Reading a minibinder interface on a ribonuclease P protein

The target was the ribonuclease P protein component from Clostridia: MAMEILKKKKDFQRVYRRGHSVASNVLVLYLSRNRGQGRRFGFSVSKKTGKAVVRNRVRRVLREICRLNEGWFPQDHDVVIIARREAVGKNFHDLAAQLYHLTRRAARKMTLKG

The starting design was a helical minibinder of 77 residues: DSLELFEYLFGELKEILSNEAFIALHEFINILKDAGNREKQLKNLKAKIAKWFDERGIPYTERQLEVMGAFAKSNLR

Predicted starting complex, target first:
């Protein structure tokens, strides 16, 4: 099943401006309700994290985690995941655990905020 | 470009803030977003951040407060 990917700068800007974030020392998760467009995923790895090969690896791993675990994320939200420097060198399972924890924190906050 | 400014300030915060301060800042920005009325929330933003941190006993320097204010502004705008 193909996962929809956010690519346009305006989509990222909208998520950062309108969305809520949950942060750890490894990842930052932004979630923004959209207009019934299903789940759409964006991945950001800063140039300060490393060279292109390193950044692309981190991006691919995070994309695969999301593809395998779409149910962790709320329906009809744009999801942006930002990798911090400490994400470099972590394996698939470590990053998946980090991301899962953030999704649970975000879900709790969204429910309480209404 | 507002995306470039966001990414620059995000990178700066990662270099200068403790993990505790970094996480706390994101929580505070969420609170401001939930409060609504973005124009109101942008007024005295540095003072609001300072108060939030002071109430939680999280230390900060003046430089850290400046960057946090700029980041919050870019995030709320």
């Amino acid at each position: 099943m193909a996962m929809e990917i956010l690519k346009k700068k305006k989509d990222f800007q909208r998520v950062y401006r309108r969305g809520h974030s949950v942060a750890s020392n490894v990842l930052v998760l932004y979630l923004s309700r959209n207009r019934g467009q299903g789940r759409r995923f964006g991945f950001s790895v800063s140039k300060k994290t490393g060279k292109a090969v390193v950044r692309n690896r981190v991006r691919r791993v995070l994309r695969e985690i999301c593809r395998l675990n779409e149910g962790w994320f709320p329906q009809d939200h744009d999801v942006v995941i930002i990798a911090r420097r400490e994400a470099v060198g972590k394996n698939f399972h470590d990053l998946a655990a980090q991301l899962y924890h953030l999704t649970r924190r975000a879900a709790r906050k969204m429910t309480l905020k209404g | 470009d507002s995306l470039e400014l966001f990414e620059y300030l995000f990178g700066e915060l990662k270099e200068i803030l403790s993990n505790e301060a970094f996480i706390a800042l994101h929580e505070f920005i969420n609170i401001l977003k939930d409060a609504g009325n973005r124009e109101k929330q942008l007024k005295n933003l540095k003072a609001k951040i300072a108060k939030w941190f002071d109430e939680r006993g999280i230390p900060y320097t003046e430089r850290q407060l400046e960057v946090m204010g700029a980041f919050a502004k870019s995030n709320l705008r």

The site spanned a set of target strands and the helices and loops around them. From the binder's first helix, Leu3, Phe6 and Phe10 covered a patch that included target Tyr16, Val28, Tyr30 and Ile82. The second helix ran along target residues 19 to 25, mixing nonpolar contacts with hydrogen bonds, and target lysines and arginines ringed the area.

All structures and outcomes here are computed predictions that would need confirming by experiment. Each variant made one swap in the reference, meaning the best design up to that point.

1. D34H ranked lower than the starting design. On the binder's second helix, Asp34 had packed against target His20, hydrogen-bonded to it and formed a salt bridge with target Lys113. A mostly neutral histidine would give up that charge pairing, but the variant could not be placed reliably on the target, so the cause remained uncertain.

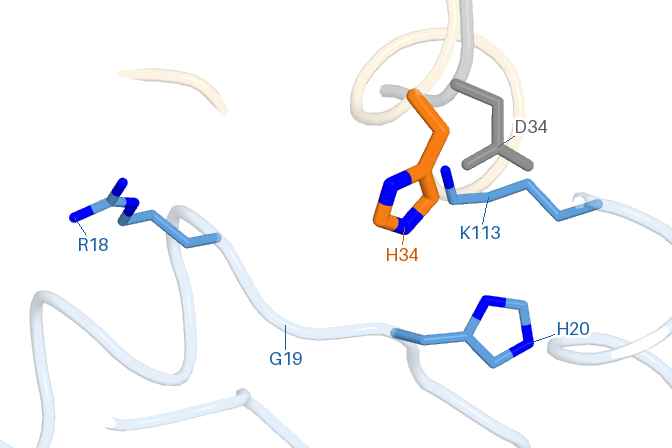
The D34H swap near target His20 and Lys113, with the old side chain in gray, the new one in orange and target residues in blue. Throughout, dashed lines are the polar contacts of just the one model drawn; the text follows the consensus of the predictions, so the two can differ.

2. With N30Q, the design ranked far lower. Binder Asn30, one helical turn before Asp34, had rested against target His20 and hydrogen-bonded to the backbone of target Ser21. Glutamine carries the same amide one carbon farther out, which may have spoiled the geometry of that bond, although there was no dependable model of the complex to check.

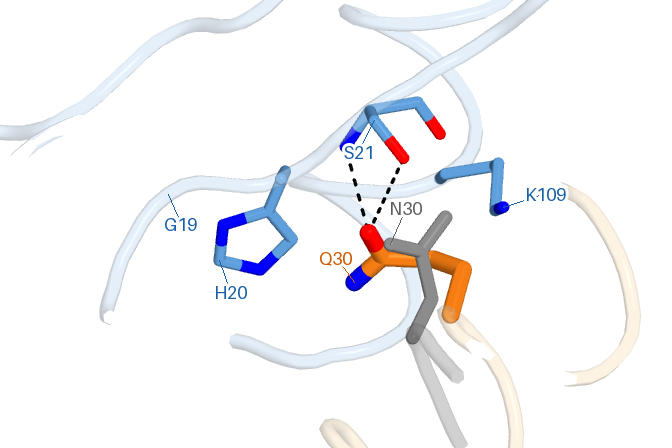
The N30Q swap beside target Gly19, His20 and Ser21.

3. D34K also ranked lower, leaving the start as the reference. This swap put a positive charge where the binder's aspartate had paired with target Lys113. Repulsion between the two lysines is a reasonable guess, but the prediction did not settle on a trustworthy binding arrangement.

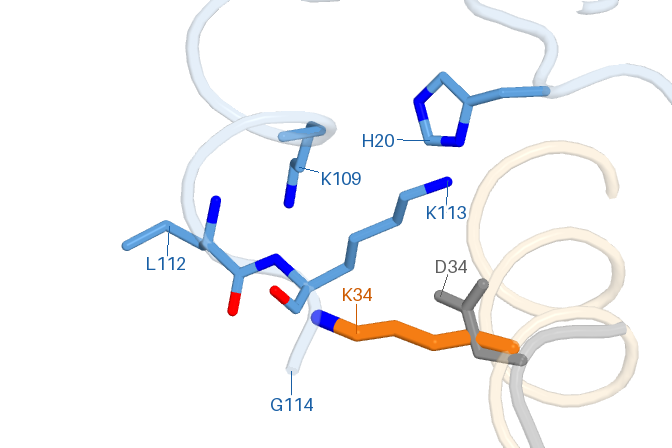
The D34K swap with target His20, Lys109 and Lys113.

4. The H26W variant ranked below the reference. His26, in the middle of the binder's second helix, had hydrogen-bonded to target Ser21 and lain against target Ala23. Tryptophan's double ring may have been too bulky so close to the target's strands, though its contacts could not be modelled with confidence.

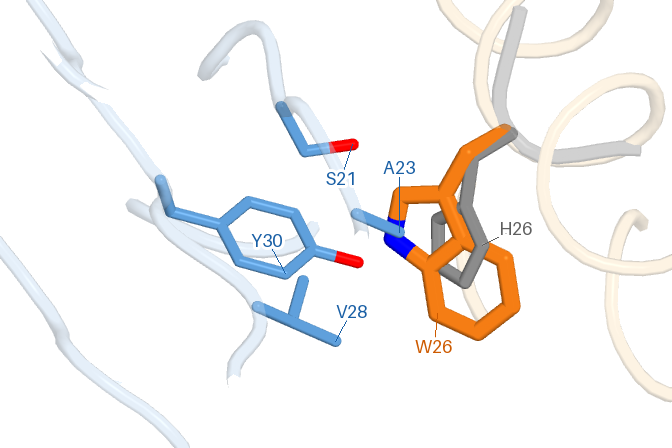
The H26W swap facing target Ser21, Ala23, Val28 and Tyr30.

5. S74W ranked far higher and became the reference. Ser74, on the binder's fifth helix, had made no consistent contact with the target. Tryptophan lay across target Gln13, Tyr16 and Arg17, and its backbone hydrogen-bonded to Arg17, which probably gave the binder an extra anchor. Elsewhere, binder Glu4 and Glu12 gained salt bridges to target Lys9 and Lys48, respectively, and binder Lys14 gained a hydrogen bond to target Ser46. Binder Ser2 lost its bond to target Gln13.

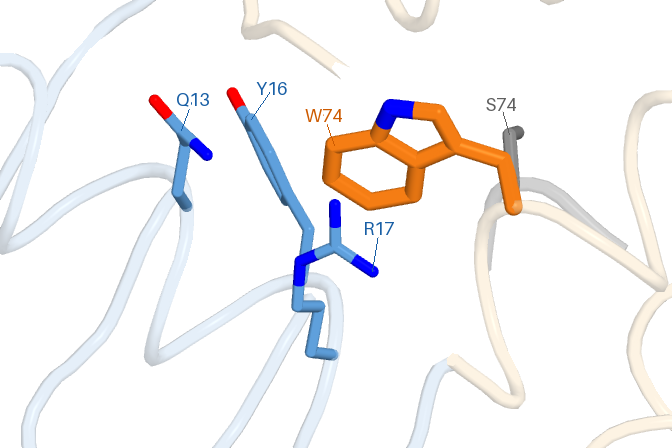
The S74W swap alongside target Gln13, Tyr16 and Arg17.

6. Against this new reference, H26N ranked lower and was dropped. Asparagine preserved the binder's hydrogen bond to target Ser21 but lost the histidine's packing against target Ser21 and Ala23. The hydrogen bond alone was apparently not enough, and the smaller polar side chain may have left the space underfilled.

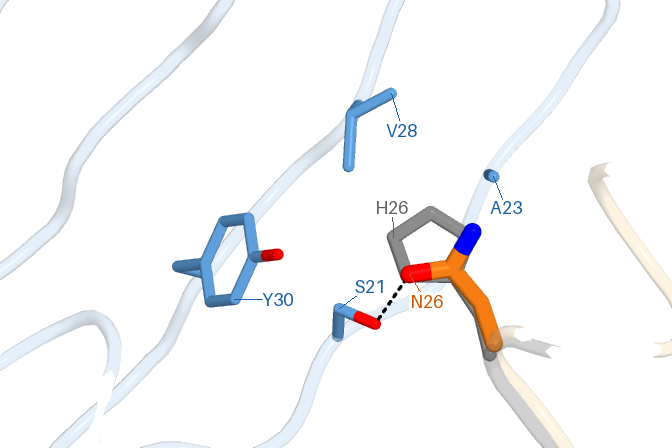
The H26N swap near target Ser21, Ala23, Val28 and Tyr30.

7. D1N left the ranking about where it was, and the reference kept Asp1. The backbone of this first binder residue had hydrogen-bonded to target Arg17, whereas asparagine only grazed target Gln13. The salt bridge from binder Glu27 to target Lys109 disappeared too, suggesting that neither lost contact mattered much.

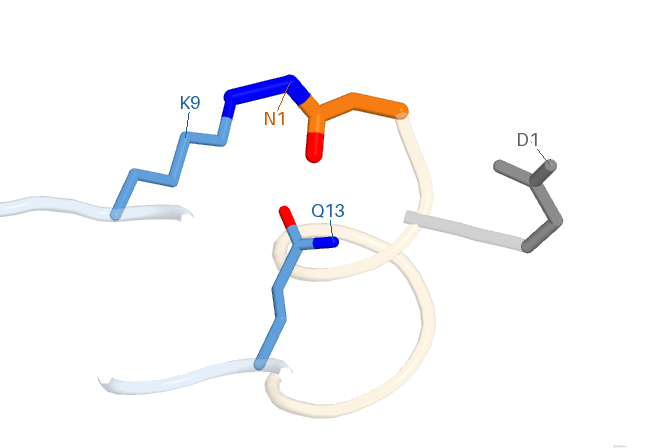
The D1N swap near target Lys9 and Gln13, with the old binder laid onto the new pose.

8. N75L ranked higher and was carried forward with S74W. On the binder's fifth helix, Asn75 had only brushed target Tyr16, Arg17 and Tyr30. Leucine settled against Tyr16, while binder His26 stopped packing against target Ser21. A nonpolar side chain suits a tyrosine ring and is cheaper to take out of water than an amide, which plausibly explained the gain.

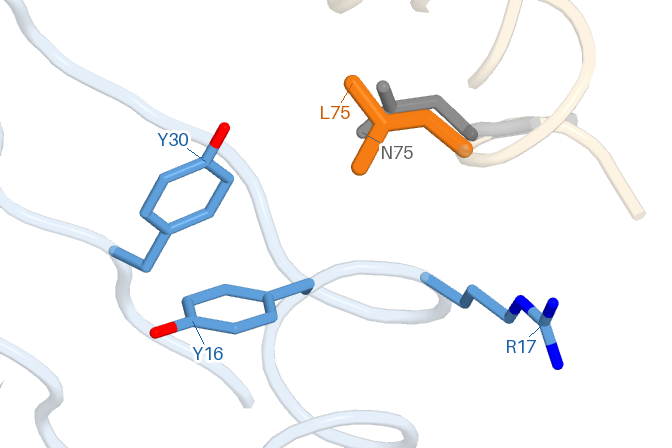
The N75L swap next to target Tyr16, Arg17 and Tyr30.

9. N30L sent the design far lower in the ranking and was not kept. The binder adopted a different pose, in which Leu30 made only glancing contact with target Tyr16. Asparagine's packing against target His20 and its hydrogen bond to the target Ser21 backbone were gone. Leucine is similar in size but has no polar group on its side chain. Together with N30Q, this suggested that the position needed both the amide and its particular reach.

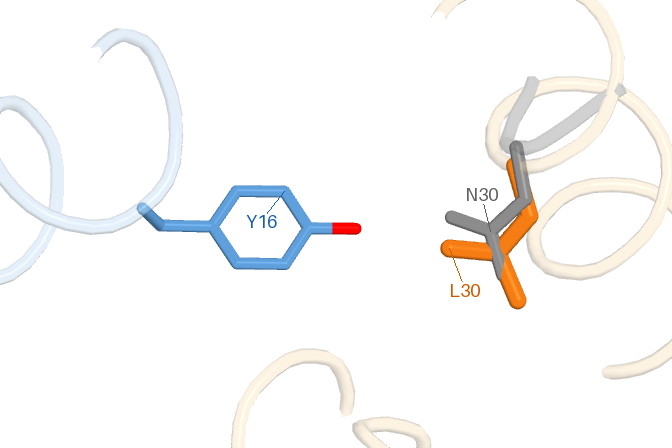
The N30L swap and target Tyr16, with the old binder superimposed on the new pose.

10. The charge reversal K14D ranked higher and joined the reference. Lys14, on the binder's first helix, had hydrogen-bonded to target Ser46 and leaned against target Arg84. Aspartate packed against target Arg84 and Arg85 and formed a salt bridge with Arg84. It also made hydrogen bonds with Arg85 involving both its own backbone and the arginine's. An acid probably suited this pair of positive residues better than lysine had. Nearby, binder Glu15 switched its salt bridge from target Arg85 to Lys48, and binder Phe10 and His26 gained packing against target Arg84 and Val28, respectively.

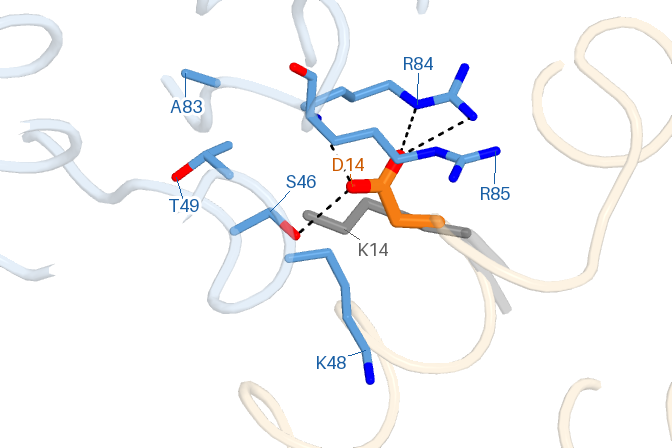
The K14D swap among target Ser46, Lys48, Arg84 and Arg85.

11. W74Y ranked about level with the reference, so Trp74 stayed. Tyrosine retained the binder's packing against target Arg17 and the backbone hydrogen bond to it. It gave up packing against target Gln13 and Tyr16 but added a hydrogen bond to Gln13. Tryptophan's full surface therefore seemed unnecessary, at least in a design that already held Leu75 and Asp14.

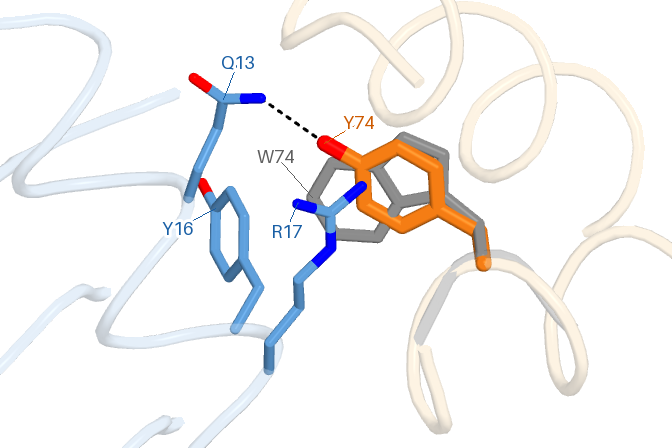
The W74Y swap beside target Gln13, Tyr16 and Arg17.

12. D34W made little difference to the ranking and was not adopted. Tryptophan lost the salt bridge to target Lys113 but still hydrogen-bonded to target His20, and it packed against both. Binder Lys33 also gained contact with His20, while binder His26 lost contact with target Tyr30. The added packing may have made up for the missing charge. Histidine and lysine had fared worse here, but they were tested in the starting design, so the comparison was indirect.

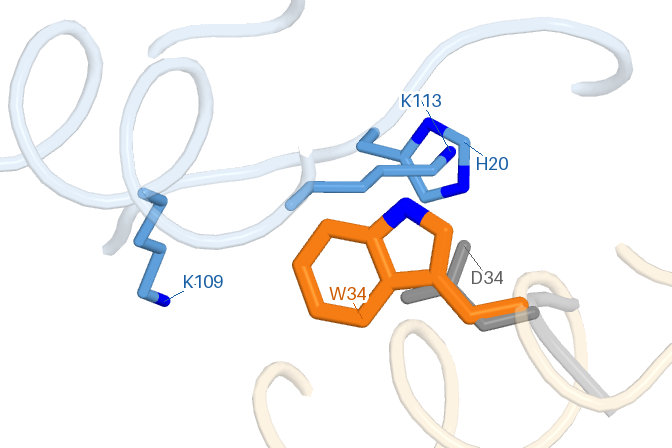
The D34W swap with target His20, Lys109 and Lys113.

13. After R77Q, the ranking was essentially unchanged, and the reference stood. The binder's last residue only skimmed target Arg17, whether it was arginine or glutamine, so its charge probably counted for little. Binder Glu4 lost its salt bridge to target Lys9 with no evident net cost.

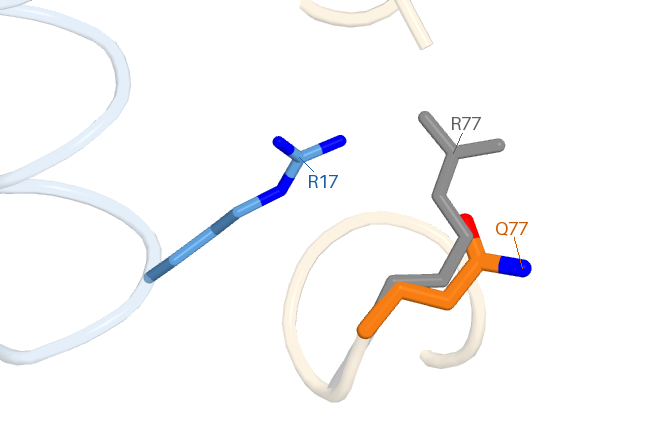
The R77Q swap near target Arg17.

14. W74E ranked about the same as the reference and did not replace it. Glutamate traded the binder's packing against target Gln13, Tyr16 and Arg17 for a salt bridge with Arg17. Binder Asp1 took over from Glu4 in pairing with target Lys9, and binder His26 lost contact with target Tyr30. Tryptophan, tyrosine and glutamate all engaged Arg17 through both side chain and backbone, which the original serine had not done. That shared grip may have mattered more than having an aromatic ring.

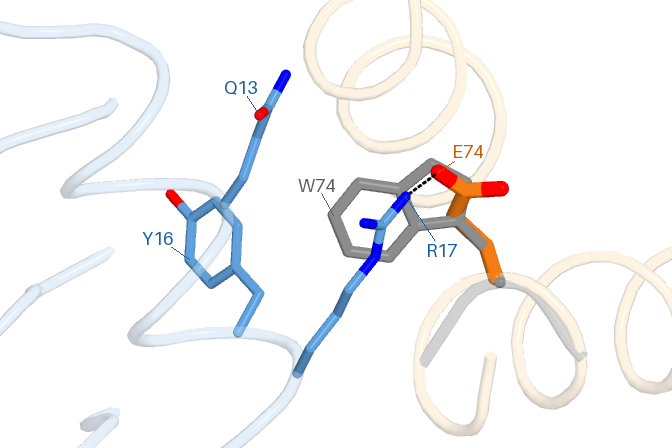
The W74E swap facing target Gln13, Tyr16 and Arg17.

15. H26F came out roughly even, and the reference kept His26. Phenylalanine could not hydrogen-bond to target Ser21, but it preserved the packing against target Ala23, Val28 and Tyr30. Binder Phe6 lost its own contact with Tyr30. As a counterpart to H26N, which had kept the bond and lost the packing, this pointed to filling the space as the more important job.

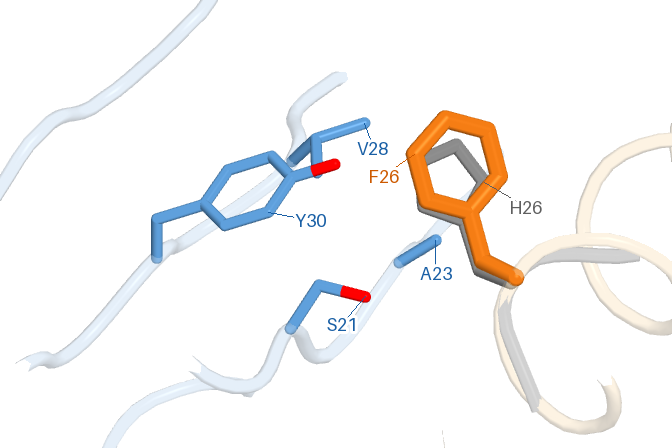
The H26F swap over target Ser21, Ala23, Val28 and Tyr30.

16. H26L likewise ranked on a par with the reference and was set aside. Of the histidine's target partners, leucine retained only Val28. Binder Phe6 and Phe22 also lost contact with target Tyr30 and Ala23, respectively. A medium-sized nonpolar side chain appeared sufficient, although the contacts did not explain why these losses cost so little.

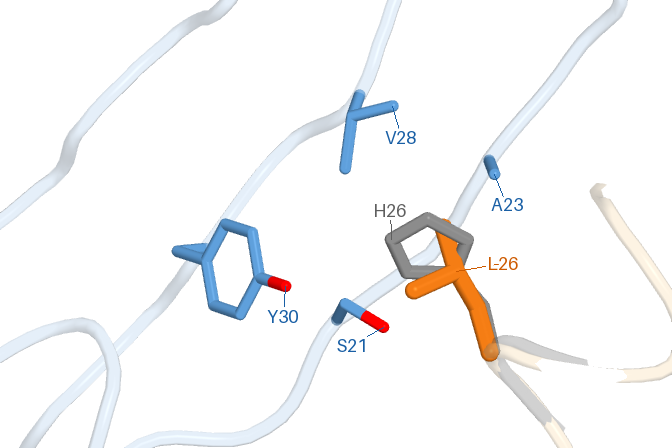
The H26L swap among target Ser21, Ala23, Val28 and Tyr30.

17. The ranking held about steady with F6L, and Phe6 remained. This residue on the binder's first helix had touched target Tyr16, Tyr30 and Ile82, while the smaller leucine reached only Tyr16. Nonpolar contact with that tyrosine may have been enough while neighboring binder residues covered the rest of the patch.

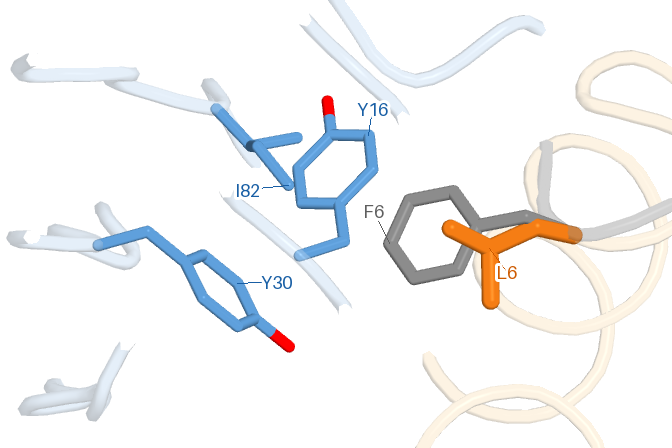
The F6L swap next to target Tyr16, Tyr30 and Ile82.

18. G11E ranked neither clearly higher nor lower, leaving the reference as it was. Gly11, on the binder's first helix, had scarcely reached target Ser46 and Lys48. Glutamate packed against target Ser46, Lys47 and Lys48 and hydrogen-bonded to the Lys47 backbone. The extra contacts brought no clear benefit, perhaps because restraining a flexible, charged side chain and stripping away its water offset them.

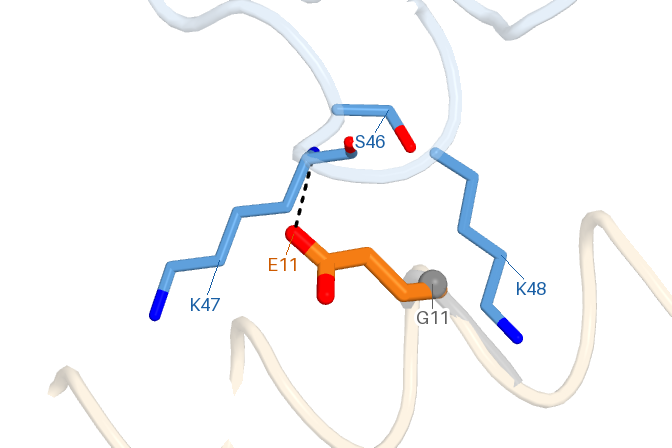
The G11E swap beside target Ser46, Lys47 and Lys48.

The best design overall was K14D+S74W+N75L, which ranked far higher than the start and had a confidently predicted interface. Its sequence was: DSLELFEYLFGELDEILSNEAFIALHEFINILKDAGNREKQLKNLKAKIAKWFDERGIPYTERQLEVMGAFAKWLLR

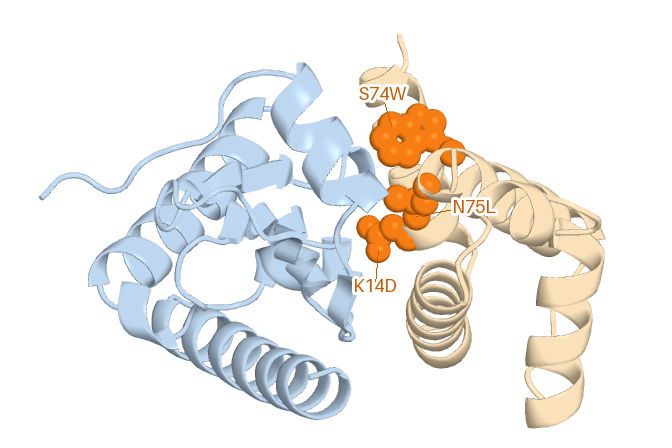
The whole final complex, with the target in pale blue, the binder in pale orange and the side chains of K14D+S74W+N75L as orange spheres.

The predictions favored a binder with a nonpolar center and well-placed polar contacts around it. In the final model, binder Leu3, Phe6, Phe10, Phe22 and Ile23 covered the surface around target Tyr16, Ala23, Val28, Tyr30 and Ile82. Only Phe6 among these was varied, and it tolerated leucine. On one flank, the predictions favored a residue at binder position 74 that engaged target Arg17, whether tryptophan, tyrosine or glutamate, along with a leucine at 75 against target Tyr16. On the other, they preferred aspartate to lysine at binder position 14, facing target Arg84 and Arg85.

Along the binder's second helix, the strongest predicted preference was for Asn30, with its short amide bonded to the backbone of target Ser21. Binder position 26 did best with a medium-sized side chain that packed against the strands, such as histidine, phenylalanine or leucine. Position 34 accepted aspartate or tryptophan, each of which reached target His20 and Lys113. By these predictions, the binder residues to avoid were glutamine or leucine at 30, tryptophan or asparagine at 26, and histidine or lysine at 34. The swaps at the chain ends and the added contacts at position 11 offered no clear gain in predicted binding.